Researcher: The target is a YraN family protein from Sneathiella, possibly a single domain of it, and the binder is a nanobody.

Target: MTADQLESKRLHFKKGQRAETVAAFYLRLKGYRIVARQLKTPQGEIDIIAKKGQTLIAVEVKFRPSLEEGLLAVSQLQQQRISRALCNLTAKKSQYSQMDLRHDVIVVRNFKSRPIHVKNAW

Starting nanobody: EVQLVESGGGLVQAGESLRLSCAASGSITGIWLMGWYRQPPGKQREGVAAIVDGGLLMYAESVKGRFAISKANAKNTVYLQMNSLRPEDTAVYYCKVEAERANYWGQGTQVTVSS

Co-folded model of the target and the binder:
């Protein structure tokens, strides 16, 4: 891997972290309360956990040029891991045990256009 | 030590306007997001508006069309123009700046809207 390839990966990772922050802010503006970010569990990692009313959501954030590319970037294996991680959280914390669970994707295409929030993405 | 200082808060009547300002006491390198939060009495802090480097503007639905966020690039200053104020806009307003090396919060400015 060349020095140019390493710098490109570093810049993409940085933009991915910024995209997650933008997505979290966007959720707050829509009335969600952010419960956790970058939650690591034995089952997997969840980018954002948020709640609104009786709904607890796990949100996968993708920084991609289009909605289609963002949705395709969430593999079935990743979906299963996130679903298990969210379910396990509700089993461990009584405050979430009766909430409705949802799995969403937010695609941040750039830092010019509004994020696209896809509810019930799996 | 860089600090963010909000100004422009106060007591106003419903329907009136206020303009909040937030300025850094020193230089901040690599600012990529500037925004406003508010904390209404007895409630949790909530997002109001943000401006992202690249041009994205985001607003809470409750303030869209009434509030406008803007910035003065040369001064690292962010503004919040608040028009058609309502009693439910009463809160302590905080600015937030996200930069490459650190994130900064202001100390807050009180906005009170009487009916």
């Amino acid at each position: 891997m060349t020095a140019d390839q390493l710098e490109s990966k570093r810049l993409h990772f940085k933009k991915g972290q910024r995209a997650e922050t933008v997505a979290a802010f966007y959720l707050r503006l829509k009335g969600y309360r952010i419960v956790a970010r970058q939650l690591k569990t034995p089952q997997g990692e969840i980018d954002i956990i948020a709640k609104k009313g009786q709904t607890l959501i796990a949100v996968e954030v993708k920084f991609r040029p289009s909605l289609e590319e963002g949705l395709l970037a969430v593999s079935q294996l990743q979906q299963q891991r996130i679903s298990r991680a969210l379910c396990n959280l509700t089993a461990k914390k009584s405050q979430y045990s009766q909430m409705d669970l949802r799995h969403d994707v937010i695609v941040v295409r750039n830092f010019k256009s509004r994020p696209i929030h896809v509810k019930n993405a799996w | 030590e860089v600090q963010l200082v909000e100004s422009g808060g106060g007591l106003v009547q419903a329907g009136e306007s206020l303009r909040l300002s937030c300025a850094a006491s020193g230089s901040i390198t690599g600012i990529w997001l500037m925004g406003w939060y508010r904390q209404p009495p007895g409630k949790q802090r909530e997002g109001v508006a943000a401006i992202v480097d690249g041009g994205l503007l985001m607003y809470a639905e409750s303030v869209k069309g009434r509030f406008a966020i803007s910035k003065a690039n040369a001064k690292n200053t962010v503004y919040l123009q608040m028009n058609s104020l309502r009693p439910e806009d009463t809160a302590v307003y905080y600015c937030k700046v996200e930069a490459e090396r650190a994130n900064y919060w202001g100390q807050g400015t009180q906005v009170t809207v009487s009916s």

Where is the site?

Modeller: It spans a target helix carrying K14, R18, T21, V22 and F25, a strand bearing R33, and a loop around F111. Nanobody numbering runs sequentially along the chain. All effects on binding are estimated from computed structures, with no experimental test.

Researcher: Tell me what W32D, in the nanobody's CDR1, does to affinity.

Modeller: It raises predicted affinity. W32 lies against target R18, T21 and V22. Aspartate keeps only R18 but forms a salt bridge with it, a plausible source of the gain. Nanobody L33 also picks up T21 and F25, and framework Y37 hydrogen-bonds to target R28. This candidate becomes the reference, our running best.

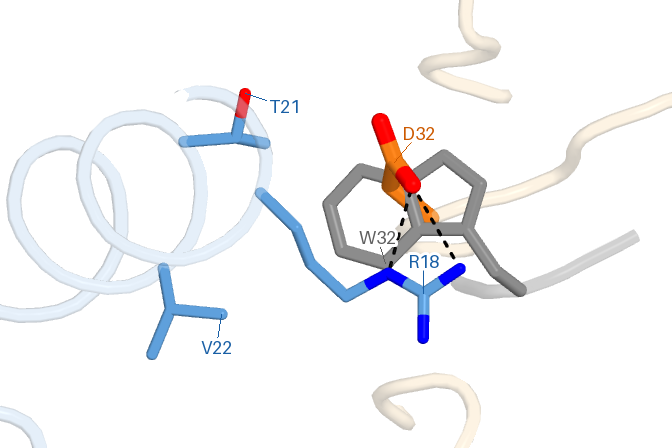
W32D beside target R18, T21 and V22, with the old side chain gray, the new one orange and target residues blue. These views use one predicted model apiece and draw its polar contacts as dashes; the text follows the consensus of the predictions, so the two can differ.

Researcher: Is the L56F candidate, changed in CDR2, a poorer binder than the reference?

Modeller: Yes, it is predicted to be poorer. Both residues make a backbone hydrogen bond with target F111 and rest along K112, S113 and R114. The ring also reaches P115, so the contacts don't explain the loss.

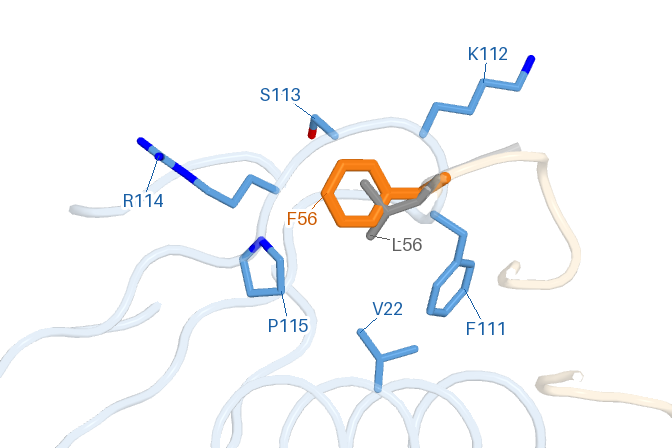
L56F beside the target loop from F111 to P115.

Researcher: Does G30D/D32E/L57P, spanning CDR1 and CDR2, impair binding?

Modeller: Yes, modelled binding is impaired. Positions 30 and 57 make no lasting target contact before or after. The longer E32 trades the R18 salt bridge for a hydrogen bond to target T21, and nanobody M58 leaves F25. Nanobody E98 gains a salt bridge with R28, but no single swap can be blamed for the net loss.

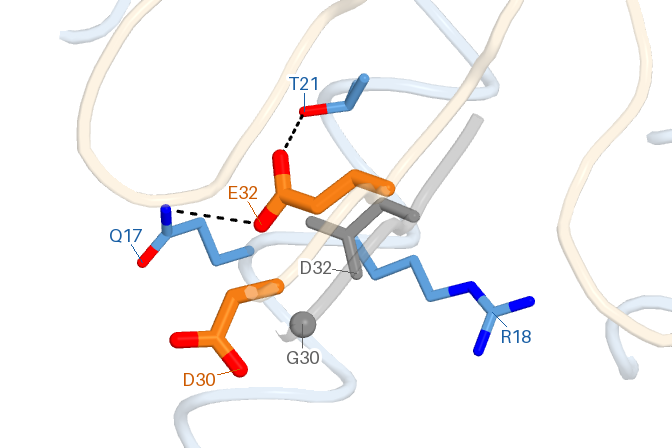
D32E and G30D with target Q17, R18 and T21.

Researcher: Would G35T/D53Y/L56I, again in CDR1 and CDR2, hurt the nanobody's grip?

Modeller: Yes, the predicted grip is far weaker. T35 meets target F25 more fully than glycine does, and I56 keeps the loop contacts while adding one with F111. However, Y53 only grazes R18, where aspartate forms a salt bridge. Losing that charge pair is a likely cost, though it isn't isolated.

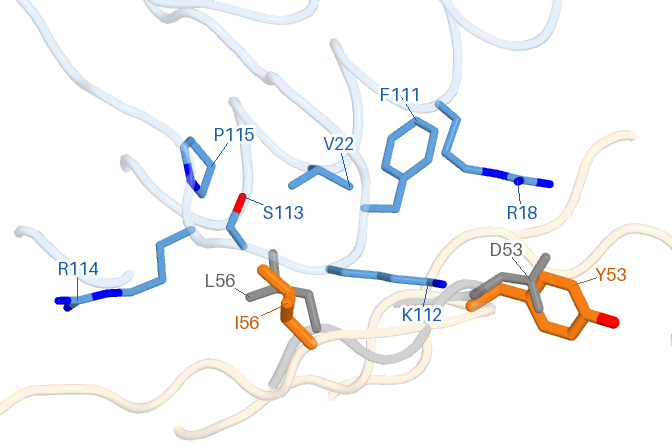
L56I and D53Y with target R18, V22 and F111 to P115.

Researcher: What does L56A do to affinity?

Modeller: It leaves predicted affinity about unchanged. Alanine loses target R114 but keeps K112, S113 and the backbone bond to F111, while nanobody M58 gains P115. Leucine's bulk seems dispensable here. The reference still carries only W32D.

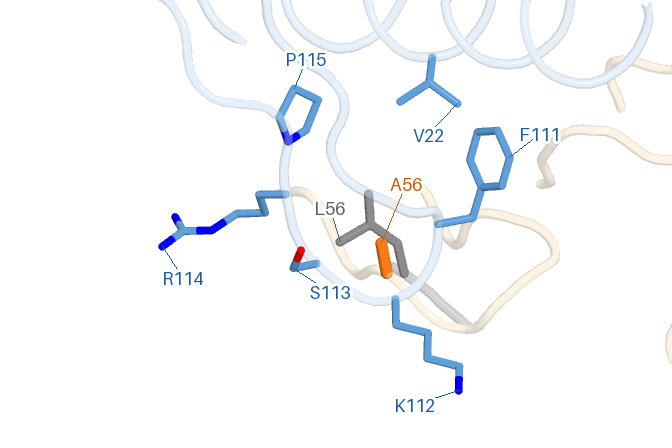
L56A beside the target loop from F111 to P115.

Researcher: Is G54R/G55A/E100D, in CDR2 and CDR3, a poorer binder?

Modeller: Yes, far poorer by prediction, with no reliable placement on the target. In the reference, both glycines skim F111 and E100 forms a salt bridge with target K14. Added side chains might crowd the loop, or the shorter aspartate might miss K14, but I can't separate these possibilities.

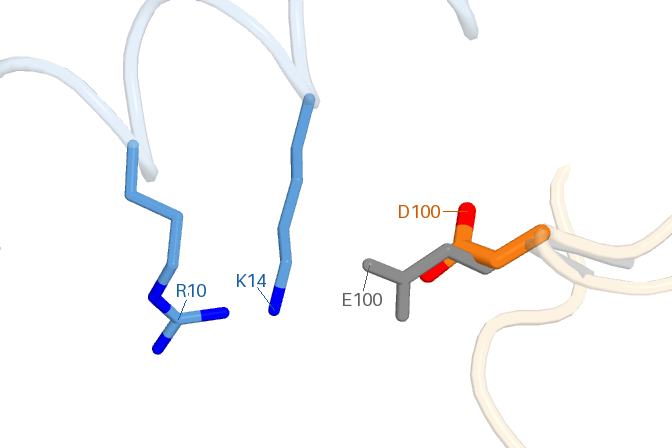
E100D with target R10 and K14, the candidate overlaid on the reference's pose.

Researcher: Does L33W, in CDR1, impair binding?

Modeller: Yes, severely in the prediction. Leucine fits against target T21 and F25, whereas the tryptophan candidate finds no dependable binding position. The large indole may be hard to accommodate against the helix, but I have no trustworthy contacts to confirm that.

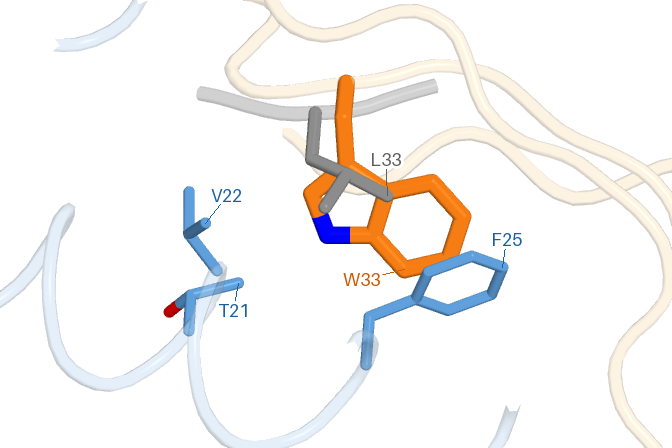
L33W with target T21, V22 and F25.

Researcher: Would D32W/L33I/L57T hurt the grip?

Modeller: No, it is expected to improve it. The restored W32 gives up the salt bridge and lies across target Q17, R18 and T21. I33 touches F25 but not T21, and T57, in CDR2, now brushes R114. Nanobody L56 loses its backbone bond to F111. Since removing tryptophan helps in the starting design, its value probably depends on the accompanying swaps. All three carry forward into the new reference.

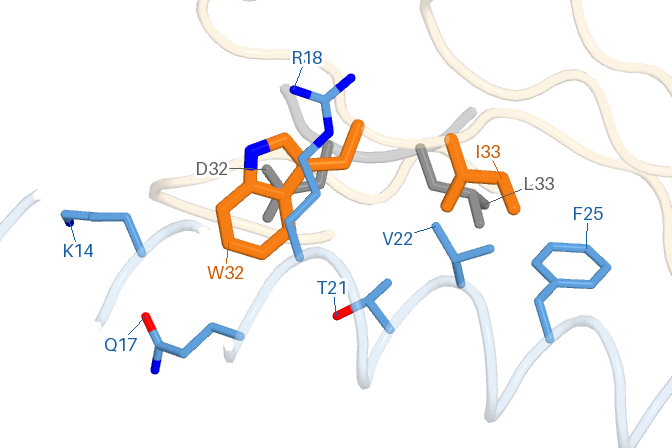
D32W and L33I along the target helix, including Q17, R18, T21 and F25.

Researcher: Tell me how W32F affects affinity.

Modeller: It lowers computed affinity. Phenylalanine keeps target R18 and T21 but exchanges Q17 for V22 and F111, and nanobody D53 loses its salt bridge with R18. The smaller ring seems to sit differently, perhaps disturbing that pairing.

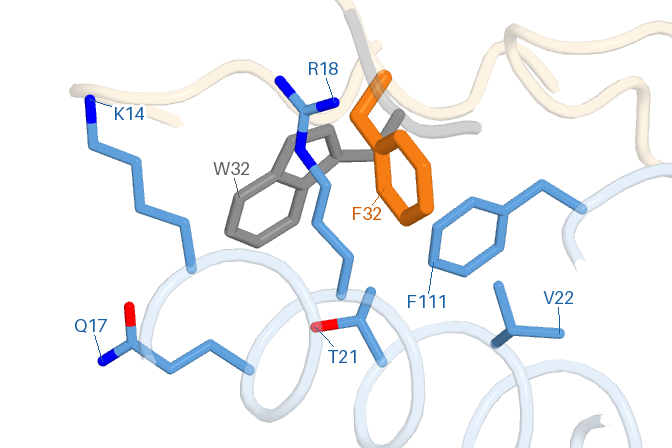
W32F with target Q17, R18, T21, V22 and F111.

Researcher: Is the I33L candidate a poorer binder than the reference?

Modeller: Yes, it is predicted to be far poorer. Isoleucine rests against target F25, while leucine merely grazes V22. Nanobody W32 shifts from Q17 to V22, and Y37 loses its hydrogen bond to R28. This reversal isolates I33 as important in this background. The two side chains are the same size, so isoleucine's branching near the backbone probably gives the better fit alongside W32.

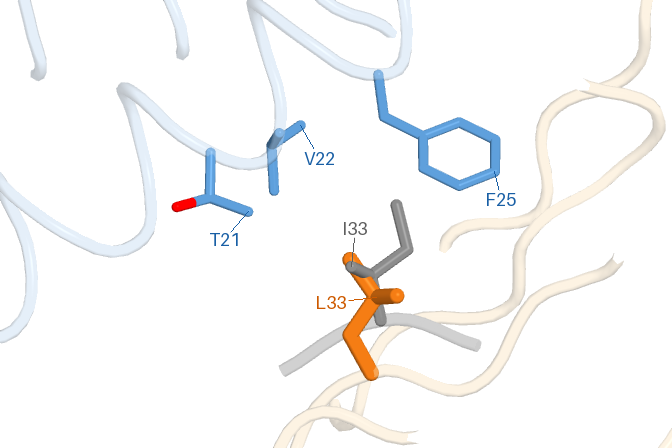
I33L with target T21, V22 and F25.

Researcher: Does I33W impair binding?

Modeller: Yes, predicted binding is impaired. Tryptophan keeps target F25 and adds a hydrogen bond to T21, as does nanobody E98. Those gains don't account for the result, though tryptophan at 33 now fares poorly in both backgrounds.

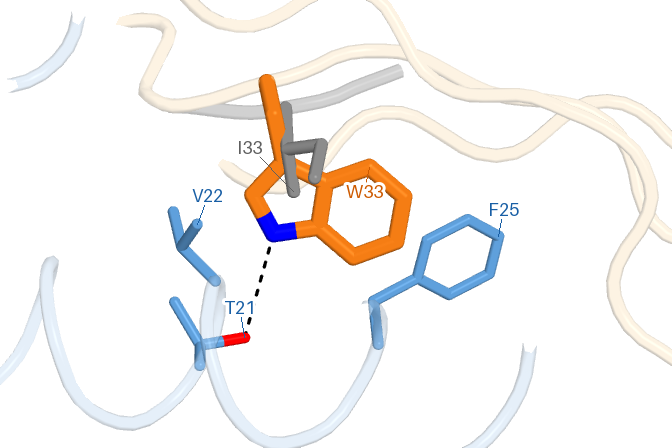
I33W with target T21, V22 and F25.

Researcher: Would A50G/V52R/E98L, in CDR2 and CDR3, hurt the grip?

Modeller: Yes, it is expected to weaken it greatly, and no credible bound arrangement emerges. In the reference, A50 touches target F25, V52 touches V22 and F111, and E98 touches T21. Arginine would bring a long, charged side chain to a nonpolar patch, which makes it a suspect, but the swaps come together.

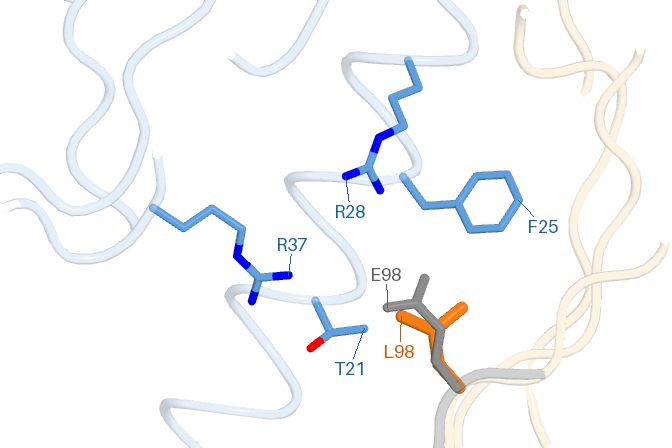
E98L with target T21, F25, R28 and R37, the candidate overlaid on the reference's pose.

Researcher: What does W32Q do to affinity?

Modeller: Predicted affinity falls. Glutamine keeps target R18 and T21 and hydrogen-bonds to the latter, but loses Q17. Nanobody E100 also loses its salt bridge with K14. As with phenylalanine, replacing W32 in this reference costs a charge pair elsewhere, suggesting that the indole helps seat the neighboring loops.

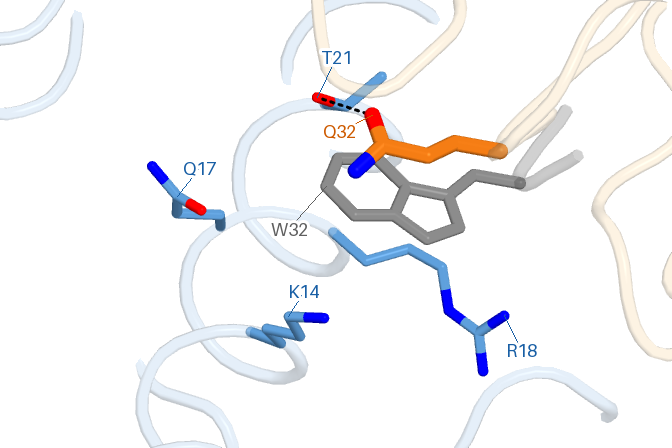
W32Q with target K14, Q17, R18 and T21.

Researcher: Is G54L, in CDR2, a poorer binder?

Modeller: Yes, a much poorer one in the model. Glycine only brushes target K112, while leucine presses against F111 and K112, and neighboring nanobody D53 loses its salt bridge with R18. Together with the earlier candidate containing G54R, this suggests CDR2 needs glycine's small size or flexibility here.

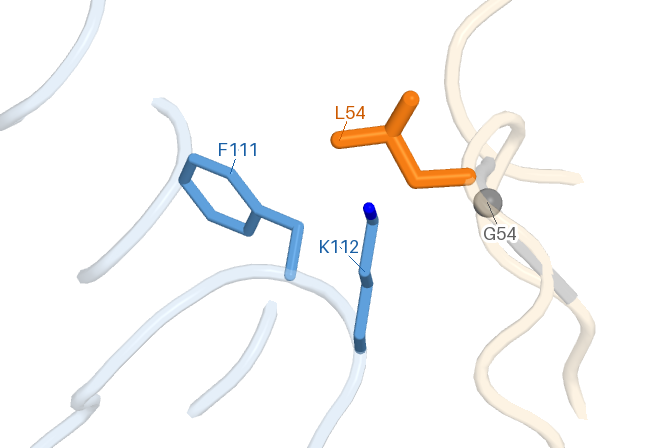
G54L with target F111 and K112.

Researcher: Does E98M, in CDR3, impair binding?

Modeller: Yes, computed binding is impaired. Methionine keeps glutamate's contact with target T21 and adds F25, while nanobody I33 gains T21 and V22. The contacts offer no explanation, although removing a negative charge may be unfavorable against this arginine-rich face.

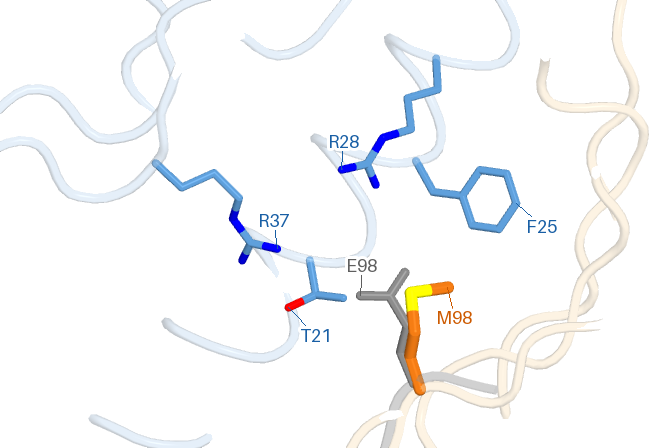
E98M with target T21, F25, R28 and R37.

Researcher: Would K96E, also in CDR3, hurt the grip?

Modeller: Yes, the predicted grip is far weaker. K96 sits near target R28, a like charge, so reversing it looks attractive. But glutamate forms no salt bridge there and only skims F25. Nanobody W32 loses Q17, D53 loses its salt bridge with R18, and E100 loses a contact with K14, although L56 regains its backbone bond. The interface appears to shift, at a cost that outweighs any relief from repulsion.

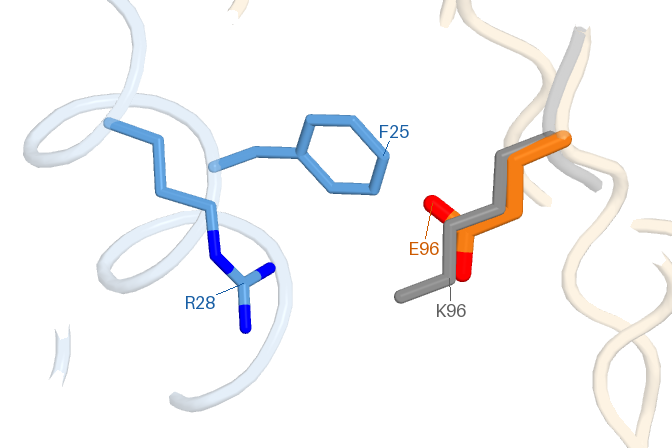
K96E with target F25 and R28.

Researcher: Which design is best overall?

Modeller: The reference from D32W/L33I/L57T. With tryptophan restored, it differs from the start only by L33I/L57T, yet it is predicted to bind far better, with a confidently modelled interface.

Final nanobody: EVQLVESGGGLVQAGESLRLSCAASGSITGIWIMGWYRQPPGKQREGVAAIVDGGLTMYAESVKGRFAISKANAKNTVYLQMNSLRPEDTAVYYCKVEAERANYWGQGTQVTVSS

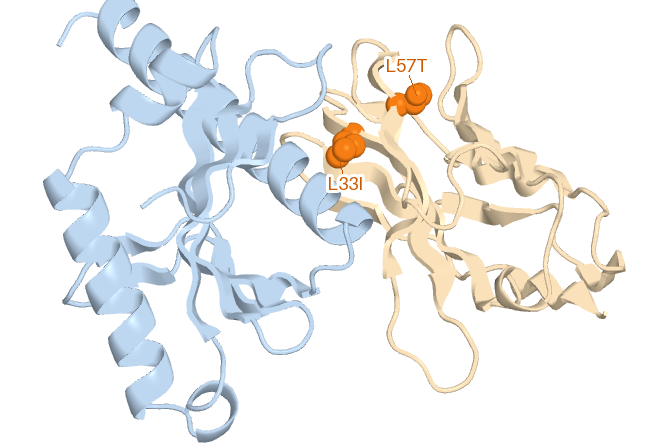
The whole final complex, with the target pale blue, the nanobody pale orange and side chains differing from the start as orange spheres.

Researcher: What does this target want from a binder?

Modeller: The predictions favor close-fitting nonpolar side chains along the helix, flanked by polar contacts. Nanobody W32 spreads over target Q17, R18 and T21, paired with a compact, branched I33 against F25. Y37 and a small A50 also meet F25, V52 covers V22 and F111, and M58 covers Y26 and L29. Acidic D53 and E100 pair with target R18 and K14, while framework Y37 and Q44 hydrogen-bond to R28 and R33. Position 56 tolerates leucine or alanine in the background tested, and T57's own contribution is unresolved.

The predictions also favor keeping G54, K96 and E98. They argue against tryptophan at 33, leucine there alongside W32, phenylalanine or glutamine at 32 alongside I33, and phenylalanine at 56. Extra contact alone is a poor guide, particularly when a swap disturbs the salt bridges to R18 or K14.